The binder covers a patch of strands, bordered by loops and a bit of helix, on a DUF1735 domain-containing protein from Parabacteroides. It is a 66-residue minibinder that starts with one strand paired to a strand of the target and a helix resting alongside. All structures and binding outcomes here are computer predictions, not measurements.

Target sequence: MKKVILFISIICCIFSCNDSKDIDRIEEYMNVYIPLCVEKNSILQTVPLVKNSVNFVEISNFNFNSDTLFLLGAYCGGTLAPSEDLKVEFSLATDSLVSLQKKNVSQSVYQQLPEKYYSIENWNVTIPKGHENGYLNVNLKLSQIPAGSKFILPIRINSVSKYDLDPEKSFILLAINKPDK

Starting binder sequence: EEEPSLEVEIKNMDDKQEAVDKVLEKTPDFGFPEIIAEKDKDGVLVLLSRRGFTKEEAEEIRRRLQ

Co-folded model of the target and the binder:
């Protein structure tokens, strides 16, 4: 494993960035976003593959006979890991779903996922100091969804405690297409 | 195309949240941009990630949950 080489490189970057002016400049490029927005098609069975836009994602390998715990990532991208705990607040993005439906009538077949088919107990997520990731716990009650349903769960990062949000990658329209039997 | 692509079966645990909590507690940056926990057709708990787990990640997850 090359972990030692990676740690040496990180340490060298830290040494070169010990001036507060250099740190401020580096932090100007640090953004928080949803990594699922930047993913591309893959032949991995676990990778969601139908993207009509940056924000519209279908995950095609759910087991619809079971309930699923889906961890939606929040990621702090840039040169350094966050210098303090990042508090990330998520919320529903119903306005983004409405906007999609106004722009494309064929996508009006999707309805917002009813609250009875999911639960999110805590909309607030922490990306711990020195780490790049935090996760929103989304319980999807997929076994209860009627066969043939087309739903979207629209979720955004509403605010972060530090750095910038990437406006194009801060919300996702998660499409859930339950097969006919 | 090269694919580090493993899903992980967890044979001695049924609780999805417990499994995810144990994995993320020690490795919040374990290269998991997204994690899915579900049960397969036989009722076995499976962890998946969108990019797939590497062999090293899969072995470590199994070790922690066993």
């Amino acid at each position: 494993m090359k972990k030692v080489i990676l740690f040496i490189s990180i340490i060298c970057c830290i040494f070169s960035c010990n001036d507060s002016k250099d740190i401020d400049r580096i932090e100007e490029y640090m953004n928080v976003y949803i990594p699922l927005c930047v993913e591309k098609n893959s032949i991995l069975q676990t990778v969601p593959l139908v993207k009509n836009s940056v924000n519209f994602v279908e995950i095609s390998n759910f087991n619809f006979n079971s309930d699923t715990l889906f961890l939606l990532g929040a990621y702090c991208g840039g040169t350094l890991a966050p210098s303090e705990d990042l508090k990330v607040e998520f919320s529903l993005a119903t306005d983004s779903l409405v906007s999609l439906q106004k722009k494309n009538v064929s996508q009006s077949v999707y309805q917002q996922l009813p609250e009875k088919y999911y639960s999110i107990e805590n909309w607030n997520v922490t990306i711990p100091k020195g780490h790049e990731n935090g996760y929103l716990n989304v319980n999807l009650k997929l076994s209860q969804i009627p066969a043939g349903s087309k739903f979207i769960l629209p979720i955004r990062i509403n605010s972060v405690s530090k750095y910038d949000l990437d406006p194009e990658k801060s919300f996702i329209l998660l499409a859930i297409n339950k097969p006919d039997k | 195309e090269e694919e580090p692509s493993l899903e992980v079966e967890i044979k001695n645990m049924d609780d999805k949240q417990e499994a995810v909590d144990k994995v993320l507690e020690k490795t919040p940056d374990f290269g998991f941009p997204e994690i899915i926990a579900e049960k397969d057709k036989d009722g076995v708990l499976v962890l998946l990630s969108r990019r797939g787990f590497t062999k090293e990640e899969a072995e470590e997850i199994r070790r922690r949950l066993q």

Each variant makes one change to the running best, which at first is the starting binder.

Problem: Binder Glu1, at the tip of the chain, has no steady contact with the target. Can the E1F variant out-bind the running best in the model?

Solution: No, it ties, and Glu1 stays. Phenylalanine finds no lasting partner either, so the position is probably too remote to matter.

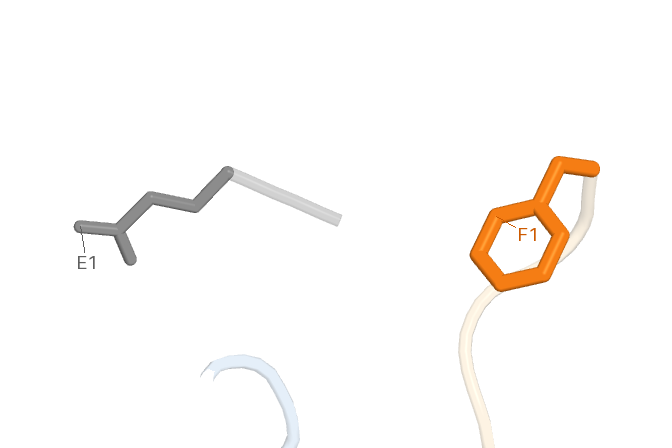
E1F, with the old binder laid onto the new pose and no target residue in range; close-ups show old side chains in gray, new ones in orange and target residues in blue. In every panel, a dashed line is a polar contact in that particular model; some don't hold up in repeat predictions, and the text doesn't count them.

Problem: Binder Pro33, on the pairing strand, rests against target Pro35. Which direction does predicted binding move with P33E?

Solution: Sharply downward, and no reliable placement emerges for the variant. Glutamate probably suffers from bringing a charge up to the target's nonpolar Pro35 and Leu36, with acidic Glu39 nearby.

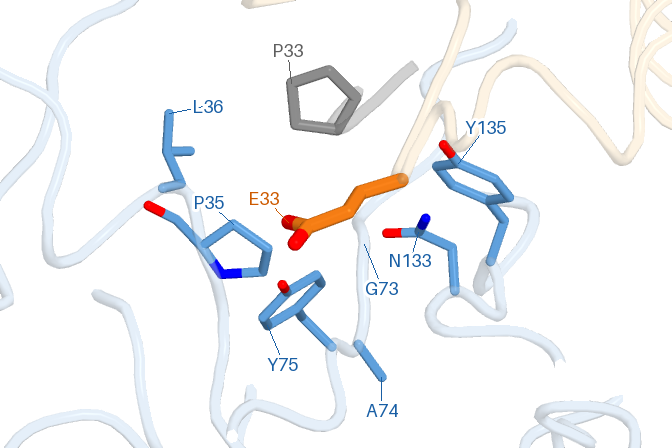
P33E laid onto the earlier design's pose, near target Pro35, Leu36 and Gly73.

Problem: Binder Pro28, in the loop after the helix, leans on target His131. Tell me whether P28K affects predicted binding.

Solution: It seems to: binding improves, and the change is carried forward. Lysine still lies against His131. Binder Gln17 gains a hydrogen bond to target Asn137, while binder Ser5 and Ile35 reach target Ile43 and Tyr135. Binder Asp29 loses its hydrogen bonds to target His131 and Asn133, and binder Val20 leaves target Leu69. Removing proline's rigid ring may let the binder settle differently.

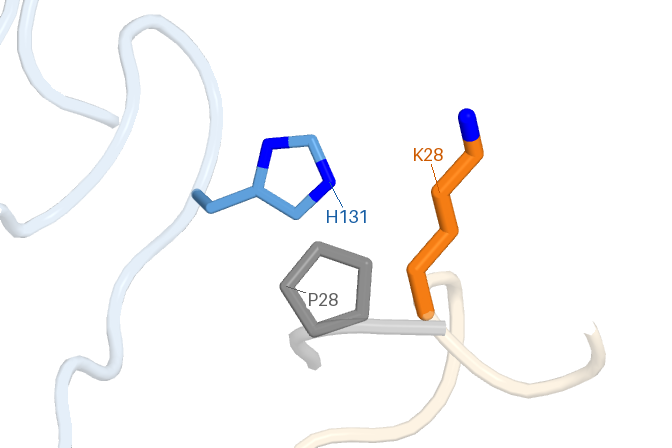
P28K beside target His131.

Problem: Binder Gly31, in the same loop, only grazes target Asn133. Should I expect G31N to boost binding?

Solution: No, expect a steep decline; the model cannot place this variant with confidence. Glycine allows tight backbone turns and takes almost no room, and the loop may depend on either property.

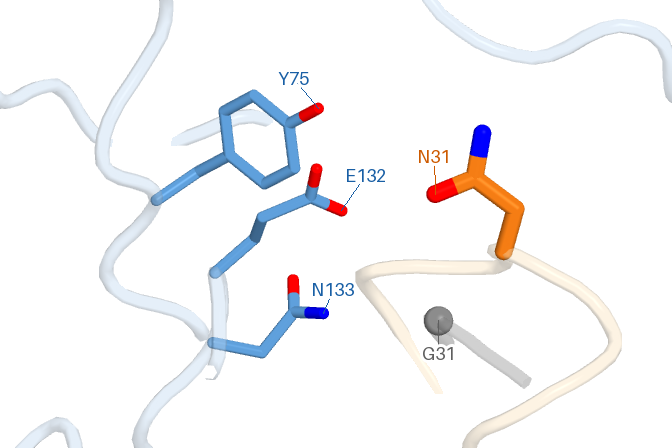
G31N near target Tyr75, Glu132 and Asn133.

Problem: Binder Phe32, just before the pairing strand, hydrogen-bonds through its backbone to target Asn133 and Tyr135. Can the F32S variant out-bind the running best in the model?

Solution: No, it falls far short, and its position on the target becomes uncertain. Serine has the same backbone groups, so the ring probably does the work of holding them in place.

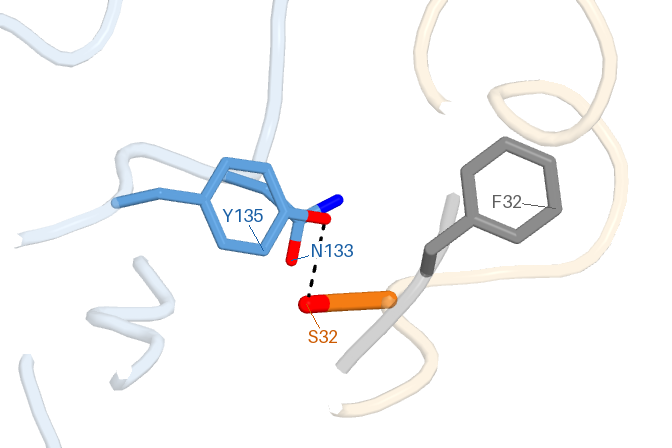
F32S near target Asn133 and Tyr135.

Problem: Binder Val20, on the helix, sits against target Leu71. Which direction does predicted binding move with V20G?

Solution: Far downward, leaving no dependable arrangement of the pair. Glycine removes a hydrophobic contact and tends to destabilize helices, and both effects could contribute.

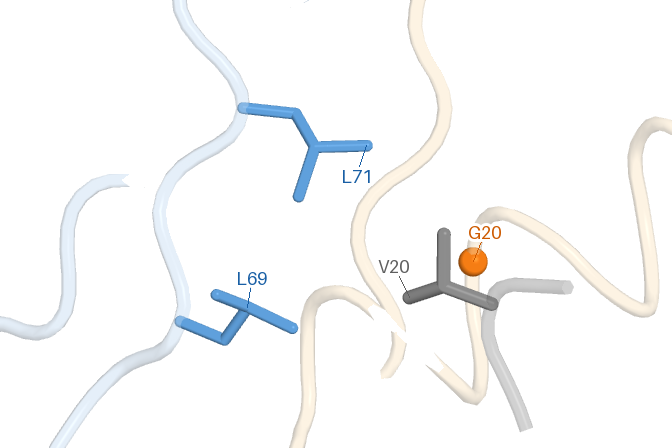
V20G laid onto the earlier design's pose, near target Leu69 and Leu71.

Problem: Binder Glu34, on the pairing strand, touches target Leu36, Leu44 and Phe70. Tell me whether E34F affects predicted binding.

Solution: It seems to: binding improves, and E34F joins P28K in the running best. Phenylalanine contacts target Leu36, Ile59 and Phe70, though binder Ser5 and Ser49 lose touch with target Ile43. An aromatic ring likely suits this greasy patch better than a carboxylate, which is costly to pull out of water.

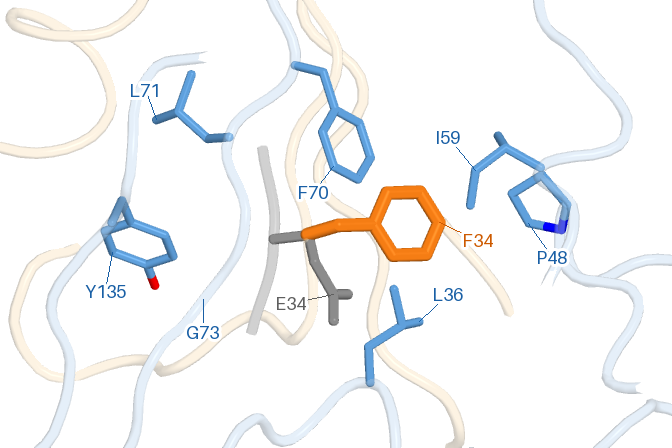
E34F among target Leu36, Ile59 and Phe70.

Problem: Binder Ala37 pairs backbone to backbone with target Leu69. Should I expect A37S to boost binding?

Solution: No, expect a large decline. The binder shifts, and serine merely brushes target Asp67, Thr68 and Leu69, without the backbone bond. Binder Lys16, Gln17 and Lys28 also lose their respective holds on target Asp67, Leu69 and His131. The added hydroxyl may crowd a tight spot or compete for the hydrogen bonds that pair the strands.

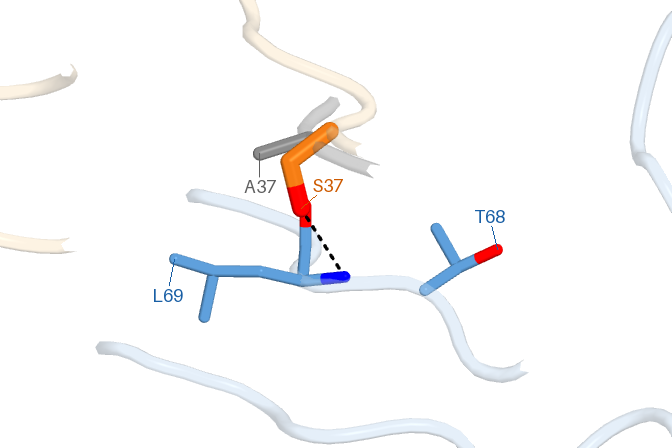
A37S beside target Thr68 and Leu69.

Problem: In the running best, binder Pro33 touches target Pro35, Leu36 and Glu39 and shares a backbone hydrogen bond with target Gly73. Can the P33L variant do better in the model?

Solution: Yes, it can, and the change is kept. Leucine preserves all those contacts. Further along, binder Ile36 and Leu47 now reach target Asn61, and binder Glu38 rests on target Ser66. Unlike the glutamate tried earlier, leucine keeps the site nonpolar, and it may let the strand lie more comfortably than proline does.

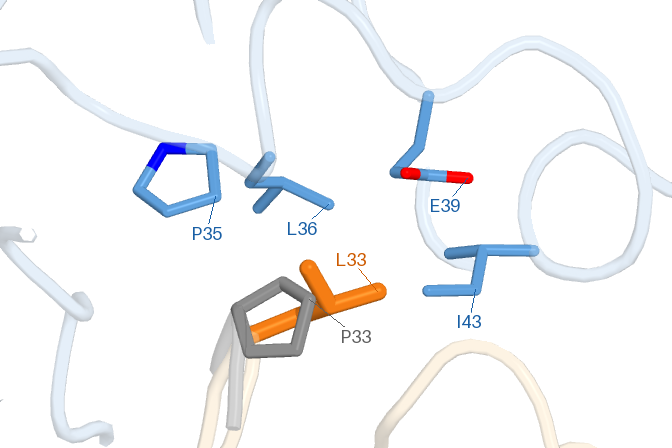
P33L with target Pro35, Leu36, Glu39 and Ile43.

Problem: Binder Gly31 now lightly skims target Asn133 and Tyr135. Which direction does predicted binding move with G31I?

Solution: Steeply downward, with no trustworthy bound position. Polar asparagine and hydrophobic isoleucine both fare badly here, which suggests that the loop needs glycine's small size or backbone freedom.

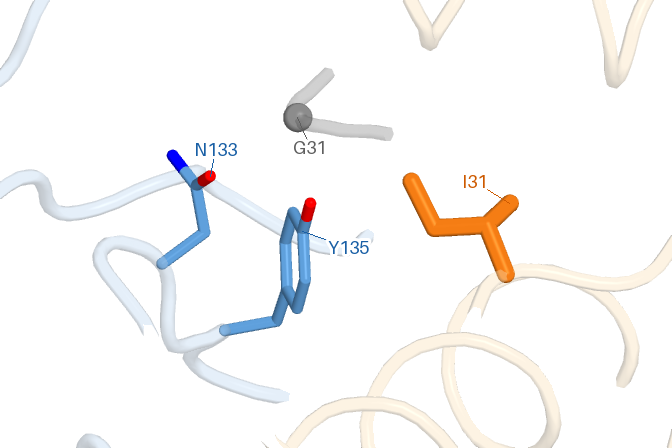
G31I laid onto the earlier design's pose, near target Asn133 and Tyr135.

Problem: Binder Ile35 meets target Leu71 with both a backbone hydrogen bond and its side chain. Tell me whether I35L affects predicted binding.

Solution: It doesn't appear to, so Ile35 remains. Leucine keeps both interactions and also touches target Tyr135, to no clear benefit. These similarly sized hydrophobic side chains seem to serve equally well.

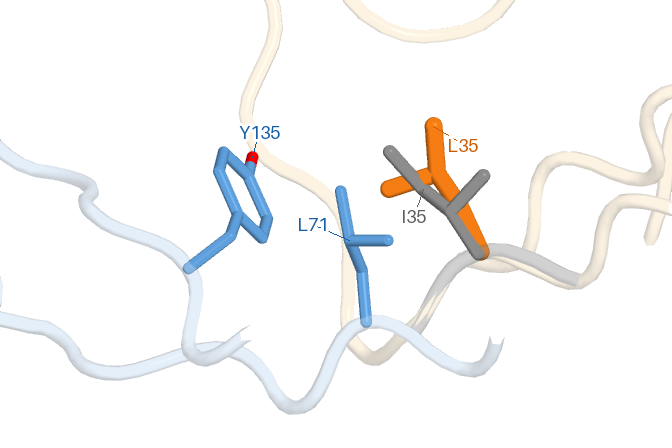
I35L beside target Leu71 and Tyr135.

Problem: Binder Glu38, toward the end of the pairing strand, nestles against target Asn63 and Ser66 and hydrogen-bonds to both. Should I expect E38Y to boost binding?

Solution: No, expect a severe drop, with the binder's placement left in doubt. Tyrosine's bulky ring and single hydroxyl probably cannot reproduce the bonds that a flexible carboxylate makes with this polar loop.

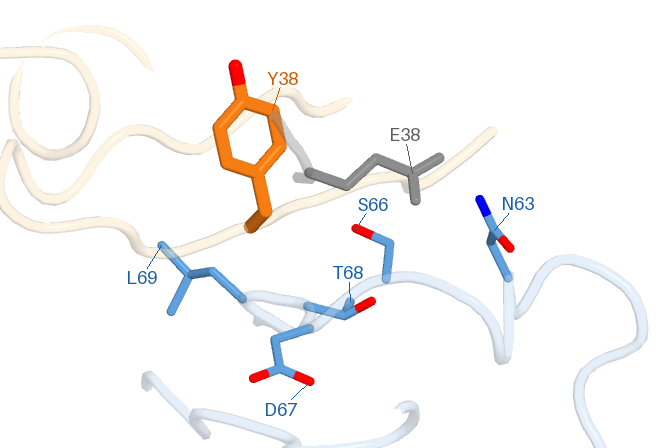
E38Y laid onto the earlier design's pose, near target Asn63, Ser66 and Thr68.

Problem: Binder Leu47, on the next strand, lies against target Asn61. Can the L47N variant out-bind the running best in the model?

Solution: No, it ties, and leucine is retained. Asparagine makes only glancing contact with Asn61, so this peripheral interaction probably contributes little.

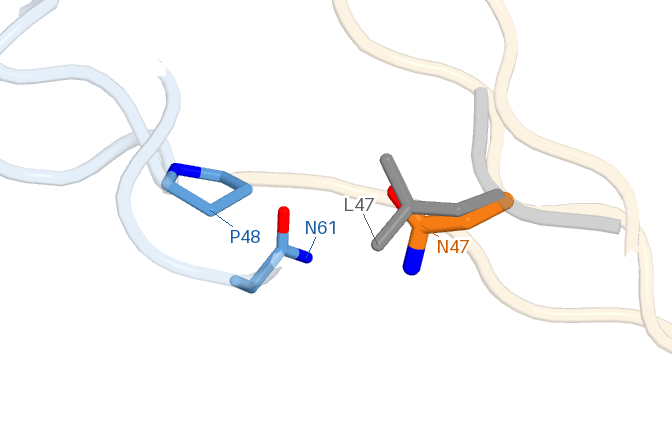
L47N near target Pro48 and Asn61.

Problem: Binder Phe32 now lies against target Tyr135 and hydrogen-bonds to it through the backbone. Which direction does predicted binding move with F32L?

Solution: A long way downward, and the model settles on no convincing complex. Leucine is hydrophobic but lacks a broad, flat face, so the site seems to want phenylalanine's shape as well as its greasiness.

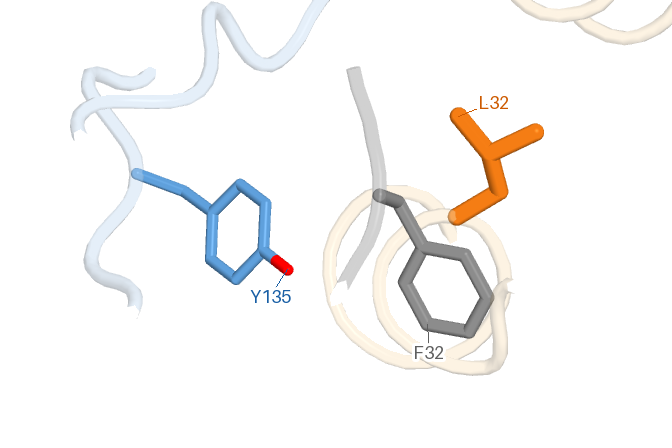
F32L laid onto the earlier design's pose, beside target Tyr135.

Problem: Binder Phe30, also in the loop, has only faint contact with target Asn133 and Tyr135. Tell me whether F30N affects predicted binding.

Solution: It seems to: binding weakens greatly, and the variant cannot be placed reliably. Such slight contacts do not explain the loss. The ring may instead brace the binder's own loop or core.

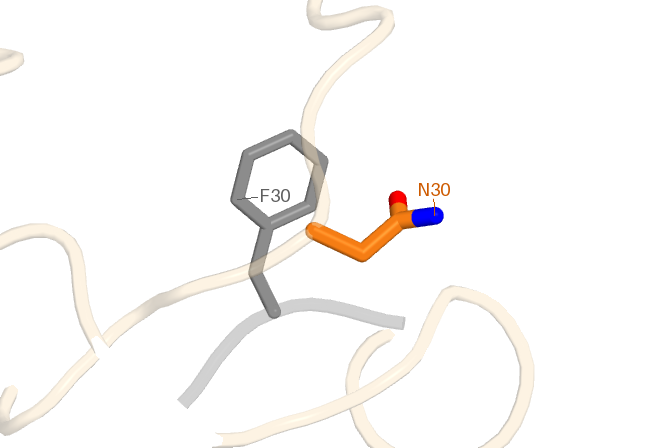
F30N, with no target residue close enough to be drawn.

Problem: Binder Phe32 holds target Tyr135 by side-chain contact and a backbone hydrogen bond. Should I expect F32M to boost binding?

Solution: No, expect a marked decline. The binder moves, and methionine touches target Pro35, Gly73, Tyr75, Asn133 and Tyr135. Binder Leu33 takes over the backbone bond to Tyr135, and binder Phe34 reaches target Leu44. However, Leu33 gives up target Pro35 and Glu39 and its pairing with Gly73. The flexible side chain apparently fails to keep the strand aligned, despite its many neighbors.

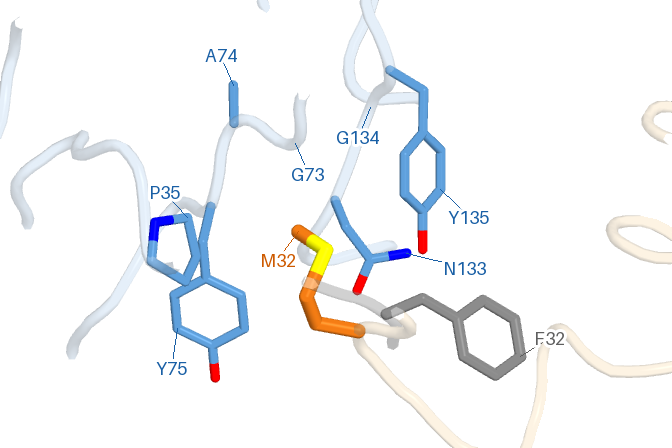
F32M among target Pro35, Gly73, Tyr75, Asn133 and Tyr135.

Problem: Binder Arg50, in a loop, forms a salt bridge with target Glu39 in the starting design but has no steady partner in the running best. Can the R50K variant come out ahead in the model?

Solution: No, it ties, and arginine stays. Lysine keeps the positive charge and likewise makes no lasting contact, so the interface presumably changes little.

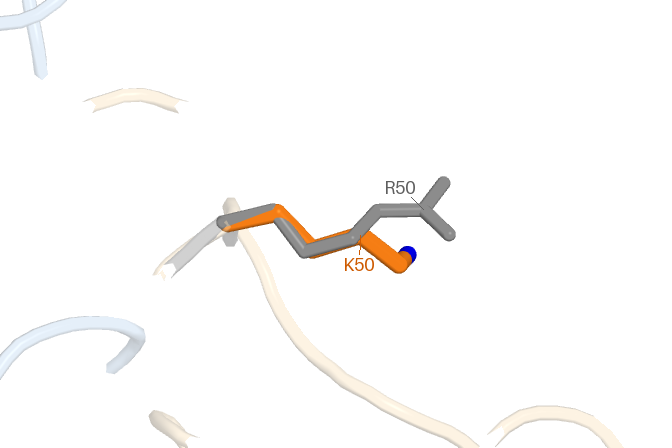
R50K, with no target residue near enough to be shown.

Problem: Binder Phe32 sits against target Tyr135, its backbone hydrogen-bonded to the same residue. Which direction does predicted binding move with F32Q?

Solution: Strongly downward, with no credible bound arrangement. Glutamine is polar and flexible and, like serine, leucine and methionine, has no ring. Together these variants suggest that a rigid aromatic side chain positions the loop and the start of the strand.

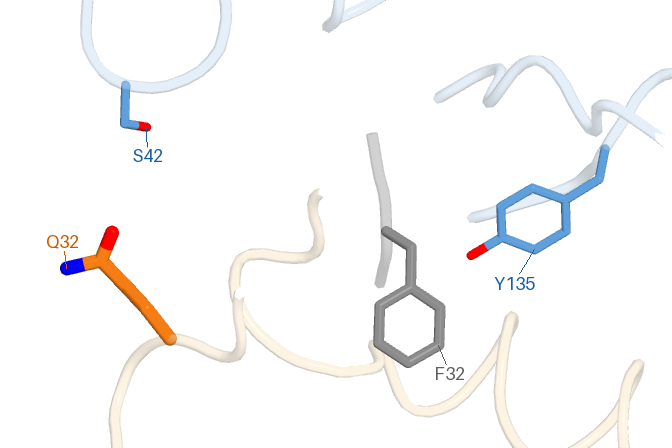
F32Q laid onto the earlier design's pose, near target Ser42 and Tyr135.

The best design overall carries P28K, P33L and E34F. It is predicted to bind far better than the starting binder, and its modelled interface is a confident one.

Final binder sequence: EEEPSLEVEIKNMDDKQEAVDKVLEKTKDFGFLFIIAEKDKDGVLVLLSRRGFTKEEAEEIRRRLQ

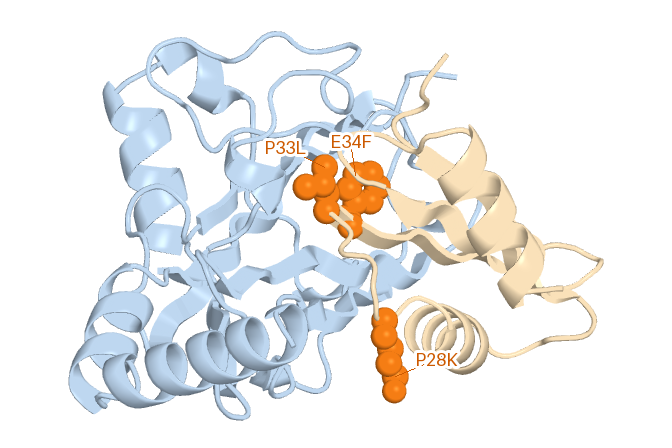
The final complex, with the target in pale blue, the binder in pale orange and the side chains that differ from the start as orange spheres.

The predictions favor a binder built around strand pairing, with the backbones of binder Leu33, Ile35 and Ala37 bonded to target Gly73, Leu71 and Leu69. Along that strand they favor leucine at 33 against target Pro35 and Leu36, phenylalanine at 34 against target Leu36, Ile43, Ile59 and Phe70, isoleucine or leucine at 35, and alanine at 37. The polar end prefers binder Glu38, hydrogen-bonded to target Asn63 and Ser66.

On the helix, the predictions favor keeping hydrophobic Val20 against target Leu69 and Leu71. In the binder's loop they favor Lys28 by target His131, then Phe30, Gly31 and Phe32, with the Phe32 ring against target Tyr135. Binder Lys16, Gln17, Leu24, Ile36 and Arg51 also meet the target, Arg51 through a salt bridge to Glu39, but no variant tests them. Positions 1, 47 and 50 tolerate the changes tried.

The predictions argue against glutamate at binder positions 33 and 34, glycine at 20, serine at 37 and tyrosine at 38. They also warn against adding a side chain at 31 or removing the ring at 30 or 32, since even residues that scarcely meet the target may hold the binding surface in shape.